Mutating a nanobody against a Flavobacteriaceae sorting domain protein

The starting design is a 119-residue nanobody that sits across a loop and the neighboring strands of its target, a secretion system C-terminal sorting domain-containing protein from Flavobacteriaceae. The structures are modeled, and every binding outcome is a prediction drawn from them rather than a measurement.

Target sequence, possibly one domain of the protein: MKKIYILFLMTFCLLVSAQEKVVNLPMQNSNIPQIADFKLYPNPVADRTVYITTKENKAKDIVVYNIFGEVVLKQRLIAKQLNISKLIPGMYLMQVTENKKTVTRKLVVK

Starting design: QVQLQESGGGLVQAGGSLRLSCAASGSSLSGATVGWYRQAPGKLRELVAAILRGNIIYYADSVKGRFTISRDNAKNTVYLQMNSLKAEDTAVYYCNALWRYSSDTYDYWGQGTQVTVSS

Numbering runs sequentially along each chain, without an antibody numbering scheme. Around the target loop, Thr33 in the binder's CDR1 hydrogen-bonds to the backbone of target Ile67 and packs against that residue. In CDR3, Leu98 also meets target Ile67, Arg100 and Thr105 lie against target Phe68, and Arg100 forms a salt bridge with target Glu70.

In CDR2, Leu52 touches target Ile67, Gly69 and Leu93, Ile56 touches target Tyr65 and Gly69, and Tyr58 rests on target Leu93 and Lys106. From the framework, Leu47 meets target Met91, while Lys64 sits near the like-charged target Arg105. Each variant is made from the current lead, initially this design, and compared with it.

1. What is the net effect on binding of changing tyrosine 58 to isoleucine? A large predicted loss. In CDR2, Tyr58 lies on target Leu93 and Lys106, whereas the variant finds no reliable placement. Isoleucine is hydrophobic, but its short, branched side chain probably cannot cover the strands as the ring does. The current lead stands.

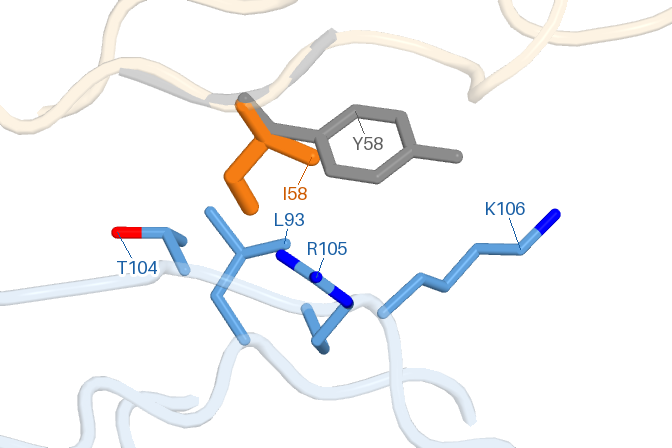
Tyrosine 58 to isoleucine, laid onto the earlier pose by target Leu93, Arg105 and Lys106, with the old side chain gray, the new one orange and target residues blue. Only one of the repeated predictions is pictured each time, with dashes for its possible hydrogen bonds; some don't hold up in repeat predictions, and the text doesn't count them.

2. Is the threonine 33 to serine variant going to bind worse? No, it is predicted to bind better. Ser33 keeps the hydrogen bond from CDR1 to the backbone of target Ile67 but stops packing on that residue, as does binder Leu52. Meanwhile Leu98 gains contact with target Phe68, and Arg100 packs against target Glu70. Removing a methyl group may let the target loop settle toward CDR3. This variant becomes the current lead.

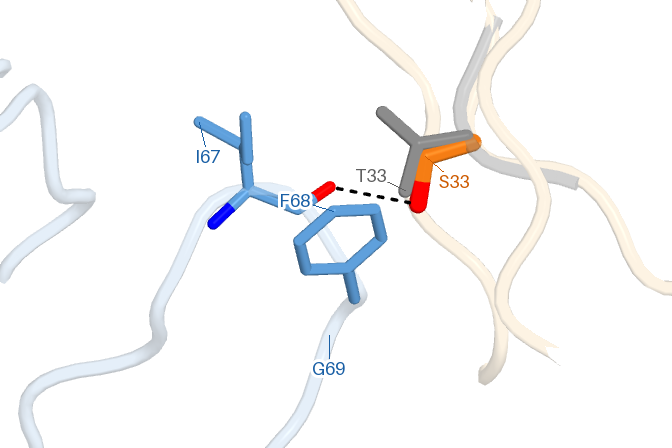
Threonine 33 to serine, beside target Ile67, Phe68 and Gly69.

3. How does leucine 98 to valine change binding? It is predicted to boost it. Val98 in CDR3 touches target Ile67 and Phe68 just as leucine does. The pose shifts, and Arg100 gives up its packing on target Glu70. The contacts do not explain the gain, though a shorter hydrophobic side chain may fit more easily. Val98 joins Ser33 in the current lead.

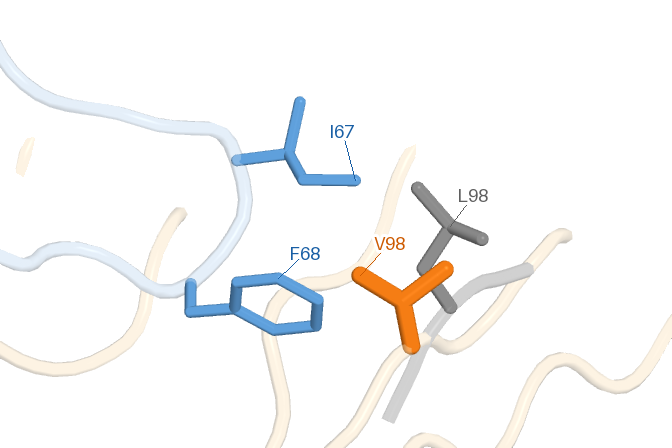
Leucine 98 to valine, beside target Ile67 and Phe68.

4. What is the net effect of tyrosine 58 to arginine, arginine 100 to serine and threonine 105 to isoleucine? A large loss is predicted, with no dependable pose. In the current lead, Tyr58 covers target Leu93, Arg105 and Lys106, an unpromising place for another positive charge. Serine is too short and lacks the charge to replace Arg100's salt bridge with target Glu70, and Thr105 borders target Phe68. The blame cannot be divided, and none is kept.

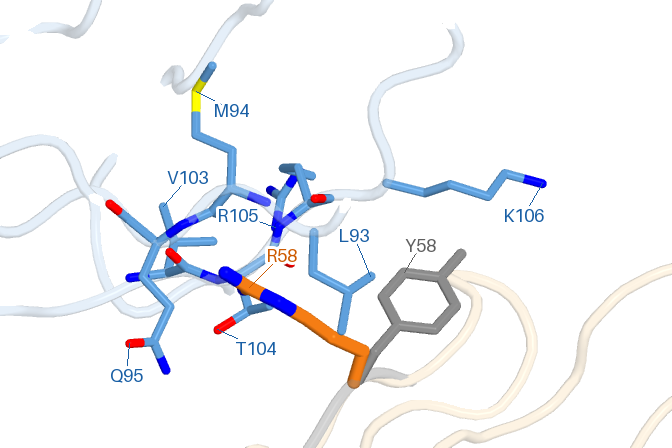
Tyrosine 58 to arginine, laid onto the earlier pose among target Leu93, Gln95, Arg105 and Lys106.

5. Will serine 33 to arginine make binding worse? Yes, far worse by prediction. Ser33 sits close enough to hydrogen-bond to the backbone of target Ile67, and with arginine the model cannot settle on a complex. A long, charged side chain probably has no room against this hydrophobic loop. Serine stays.

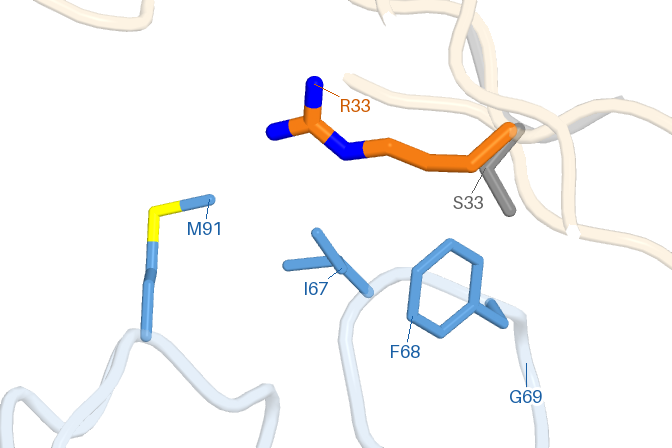
Serine 33 to arginine, laid onto the earlier pose near target Ile67, Phe68, Gly69 and Met91.

6. What do serine 33 to leucine, isoleucine 56 to leucine and valine 98 to leucine do to binding? They are predicted to erode it severely, leaving no credible pose. Leu33 has no hydroxyl to offer the backbone of target Ile67, Leu56 changes the shape facing target Tyr65, and Leu98 adds bulk by target Ile67 and Phe68. Earlier designs dock with Leu98, so suspicion falls on the other mutations or the combination. All are dropped.

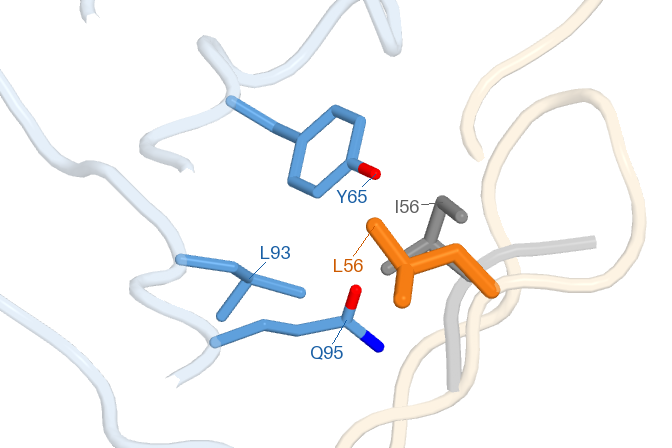
Isoleucine 56 to leucine, laid onto the earlier pose near target Tyr65, Leu93 and Gln95.

7. What is the net effect of serine 33 to threonine, valine 98 to leucine and threonine 105 to isoleucine? A predicted loss. The pose shifts, although Thr33 keeps the backbone bond and packs on target Ile67 again, Leu98 meets target Ile67 and Phe68, and Ile105 touches target Phe68. Undoing both earlier gains could account for the result, so Ile105 cannot be judged alone. The current lead is unchanged.

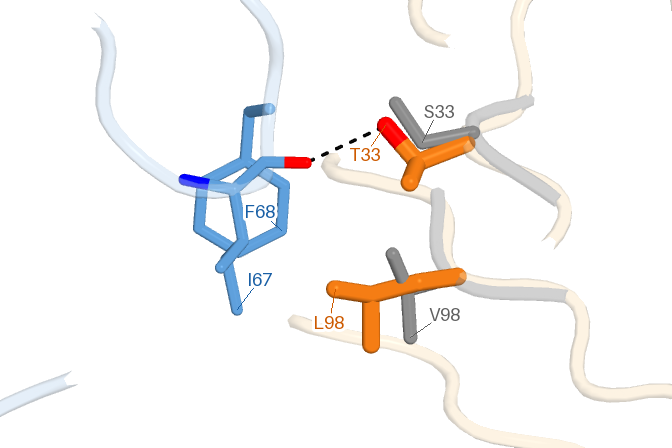
Serine 33 to threonine and valine 98 to leucine, beside target Ile67 and Phe68.

8. Is the tyrosine 58 to alanine variant going to bind worse? Yes, much worse in the model, which gives it no trustworthy position. A methyl group cannot span target Leu93, Arg105 and Lys106 as Tyr58 does. Together with the isoleucine result, this suggests that the site needs a broad side chain. Tyrosine remains.

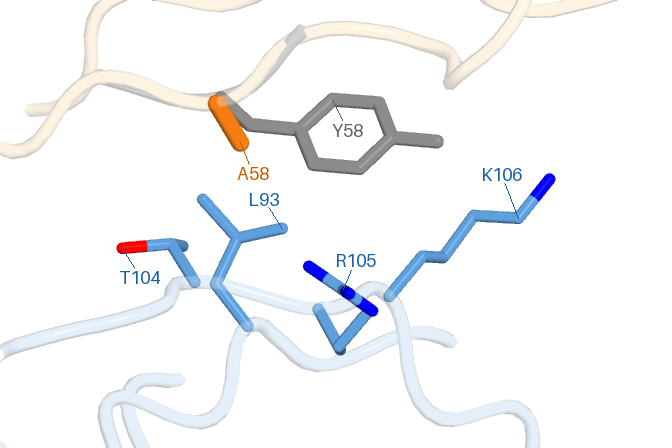
Tyrosine 58 to alanine, laid onto the earlier pose by target Leu93, Thr104, Arg105 and Lys106.

9. How does arginine 100 to isoleucine change binding? It sharply erodes predicted binding, and no convincing complex forms. Arg100 both packs on target Phe68 and pairs with target Glu70. Isoleucine could offer a nonpolar surface, but it lacks the reach and positive charge that this site appears to need. It is not kept.

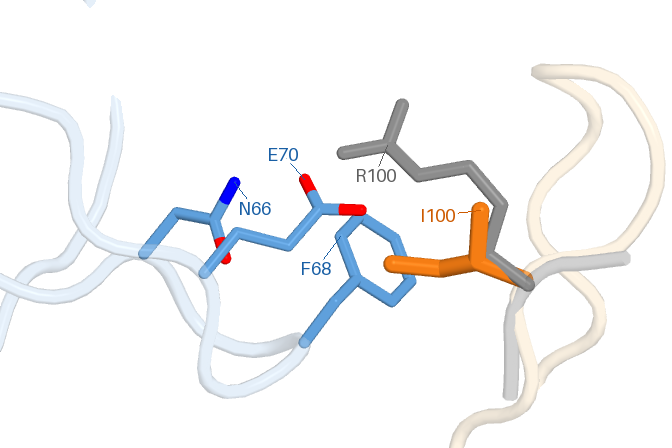
Arginine 100 to isoleucine, laid onto the earlier pose near target Asn66, Phe68 and Glu70.

10. What is the net effect of isoleucine 56 to threonine? A net loss in predicted binding. Thr56 in CDR2 still touches target Tyr65, and as the pose shifts, Leu52 also meets that tyrosine and Arg100 packs on target Glu70. The added contacts do not bring a gain, perhaps because the smaller, more polar threonine covers the aromatic ring less well. Isoleucine stays.

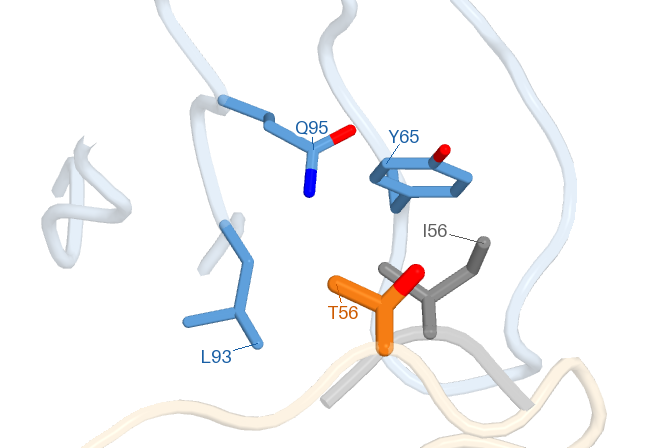
Isoleucine 56 to threonine, beside target Tyr65, Leu93 and Gln95.

11. Will arginine 53 to glutamate, isoleucine 57 to leucine and tyrosine 58 to phenylalanine make binding worse? Yes, the predicted drop is large, and the placement becomes uncertain. In the current lead, Arg53 in CDR2 hydrogen-bonds to the backbone of target Phe68 and forms a salt bridge with target Glu70, which glutamate would likely repel. Ile57 only grazes target Thr104, and Phe58 keeps the ring but loses the hydroxyl. Charge reversal is a plausible but unisolated cause, and the set is dropped.

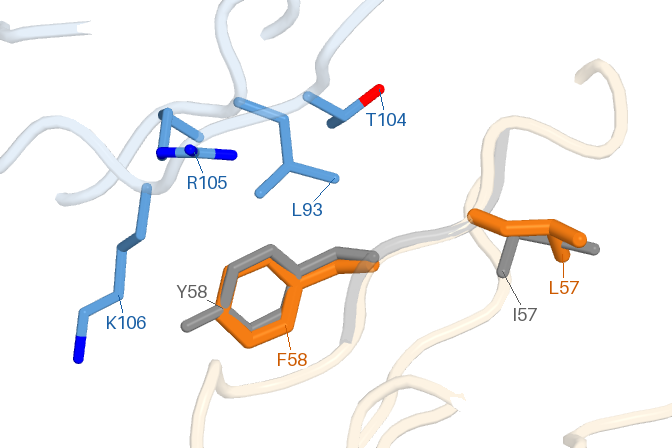
Tyrosine 58 to phenylalanine and isoleucine 57 to leucine, laid onto the earlier pose by target Leu93, Thr104, Arg105 and Lys106.

12. What does tryptophan 99 to tyrosine do to binding? It is predicted to weaken it. Either side chain at this CDR3 position only brushes target Phe68, yet the pose shifts. Direct contacts offer no explanation, though tryptophan might help shape the binder's loop. The current lead keeps Trp99.

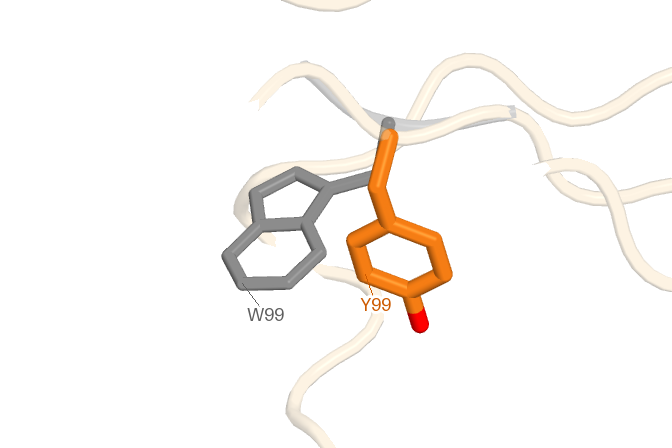
Tryptophan 99 to tyrosine, with no target residue close enough to be drawn.

13. What is the net effect of leucine 52 to aspartate? A large predicted loss, with no well-defined pose. Leu52 in CDR2 packs against target Gly69 and Leu93, between loop and strand. Burying a carboxylate on that nonpolar surface would probably cost it its water without supplying a partner. Leucine is retained.

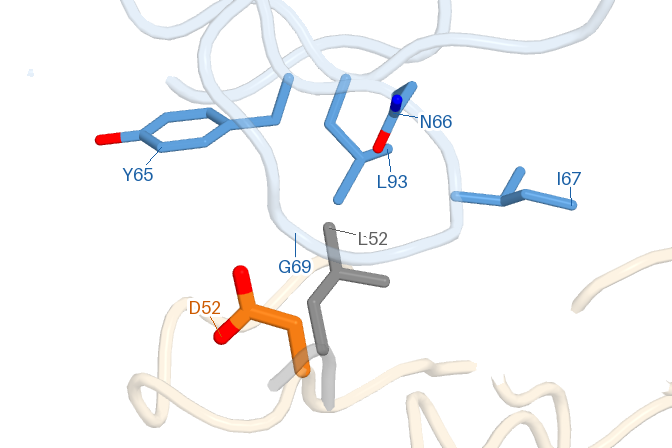
Leucine 52 to aspartate, laid onto the earlier pose near target Tyr65, Ile67, Gly69 and Leu93.

14. Is the variant with arginine 53 to histidine, isoleucine 57 to asparagine and arginine 100 to leucine going to bind worse? Yes, far worse by prediction, and it cannot be placed reliably. Both arginines that pair with target Glu70 are removed, and the slight contact with target Thr104 is left to a polar side chain. Lost charge pairing is a likely reason, although no mutation is tested alone here. None carries forward.

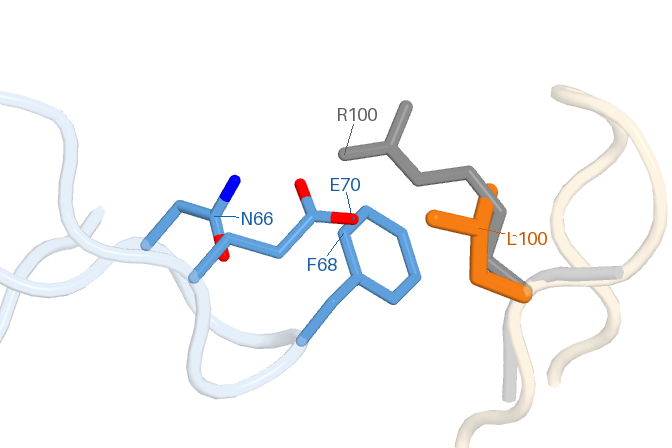
Arginine 100 to leucine, laid onto the earlier pose near target Asn66, Phe68 and Glu70.

15. How do leucine 52 to tyrosine, arginine 53 to tyrosine and tyrosine 58 to arginine change binding? They are expected to erode it greatly, and the model finds no firm pose. Tyr52 may crowd target Gly69 and Leu93, Tyr53 cannot form a salt bridge with target Glu70, and Arg58 brings positive charge toward target Arg105 and Lys106. Any of these could contribute. The current lead holds.

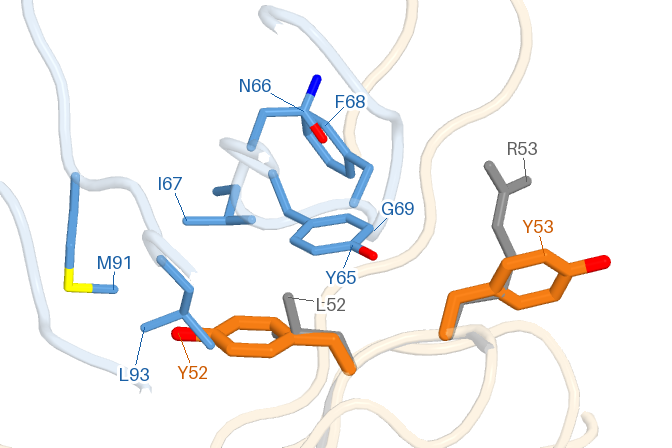
Arginine 53 to tyrosine and leucine 52 to tyrosine, laid onto the earlier pose near target Tyr65, Ile67, Phe68, Gly69 and Leu93.

16. What is the net effect of serine 33 to asparagine? A large loss in predicted binding, without a reliable complex. Asparagine can form hydrogen bonds, but its amide may be too bulky to take serine's place at the backbone of target Ile67. The variants at this position all fit a shortage of space. Ser33 stays.

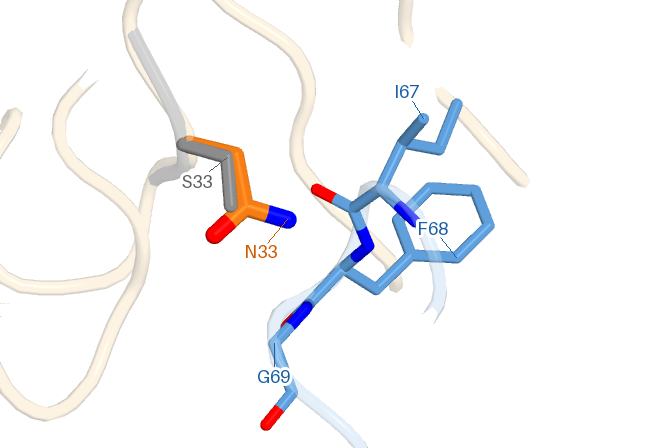
Serine 33 to asparagine, laid onto the earlier pose beside target Ile67, Phe68 and Gly69.

17. Will arginine 53 to isoleucine make binding worse? Yes, it is predicted to. Ile53 packs on target Phe68 but loses both the hydrogen bond to its backbone and the salt bridge with target Glu70. The pose shifts, with Leu52 gaining contact with target Ile67 and Val98 losing it. Hydrophobic packing seems an incomplete replacement for those polar links, and arginine is kept.

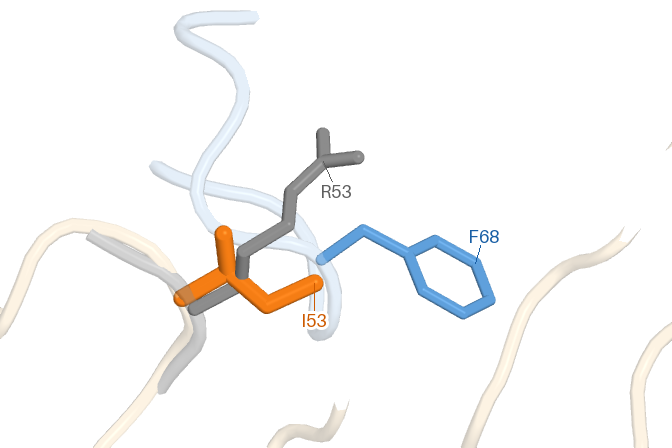
Arginine 53 to isoleucine, beside target Phe68.

18. What do arginine 100 to lysine, aspartate 104 to lysine and threonine 105 to glutamate do to binding? They boost predicted binding. Lys100 preserves the salt bridge with target Glu70 and the contact with target Phe68, and also packs against Glu70. Glu105 touches target Phe68 as threonine does, while binder position 104 has no lasting target contact before or after. Lysine may fit the site more closely, but credit belongs to the set. All three CDR3 mutations enter the current lead.

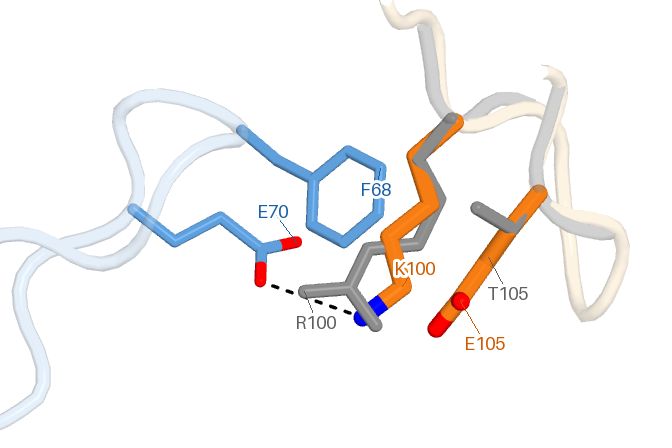
Arginine 100 to lysine and threonine 105 to glutamate, beside target Phe68 and Glu70.

19. What is the net effect of glycine 31 to threonine? Essentially none is predicted. Neither residue at this CDR1 position makes a sustained contact with the target, which probably explains the indifference. The current lead keeps glycine.

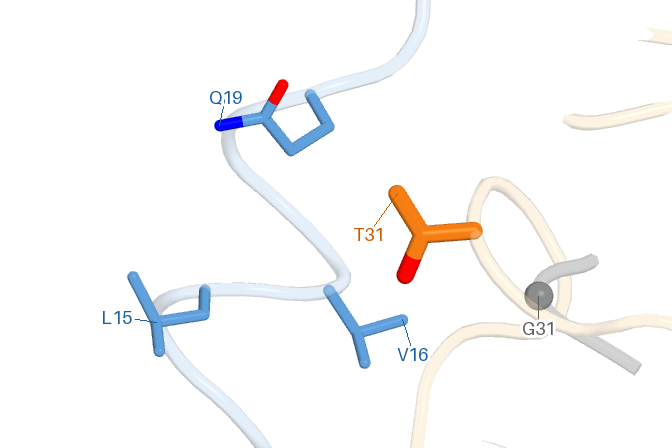
Glycine 31 to threonine, near target Leu15, Val16 and Gln19.

The best design overall is variant 18, which differs from the start by Ser33, Val98, Lys100, Lys104 and Glu105. It is predicted to bind far better than the starting design, with moderate confidence in the modeled interface.

Final design: QVQLQESGGGLVQAGGSLRLSCAASGSSLSGASVGWYRQAPGKLRELVAAILRGNIIYYADSVKGRFTISRDNAKNTVYLQMNSLKAEDTAVYYCNAVWKYSSKEYDYWGQGTQVTVSS

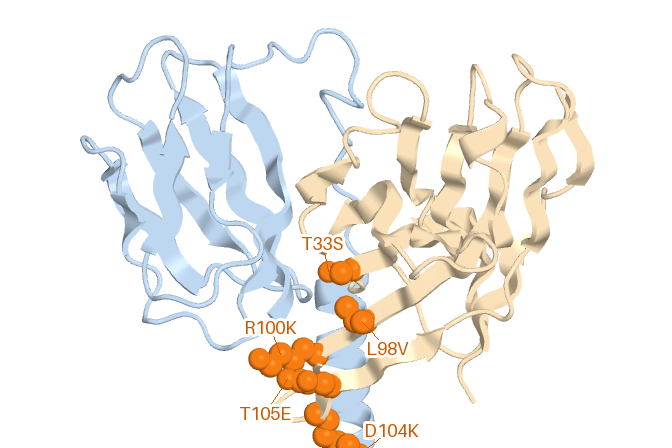
The whole final complex, with the target pale blue, the binder pale orange and side chains that differ from the start shown as orange spheres.

The predictions favor a binder that fits closely around the target loop from Ile67 to Glu70. At binder position 33 they prefer a small serine bonded to the backbone of target Ile67, and at 98 a compact valine against target Ile67 and Phe68. Position 100 appears to need a long, positive side chain that lies along target Phe68 and reaches target Glu70. Arginine also outperforms isoleucine at 53, although Arg53 is not among the final model's clear contacts.

On the target strands, the models favor hydrophobic cover from CDR2: Leu52 at target Gly69 and Leu93, Ile56 at target Tyr65 and Gln95, and the broad ring of Tyr58 across target Leu93 and Thr104 through Lys106. Peripheral contacts, such as binder Tyr101 with target Leu15, remain untested, as does the like-charge pairing of binder Lys64 with target Arg105.

The predictions argue against larger side chains at binder position 33, a negative charge at 52, a small polar residue at 56, smaller aliphatic residues at 58 and loss of the positive charge at 100. They also favor keeping Trp99, despite how little it touches the target.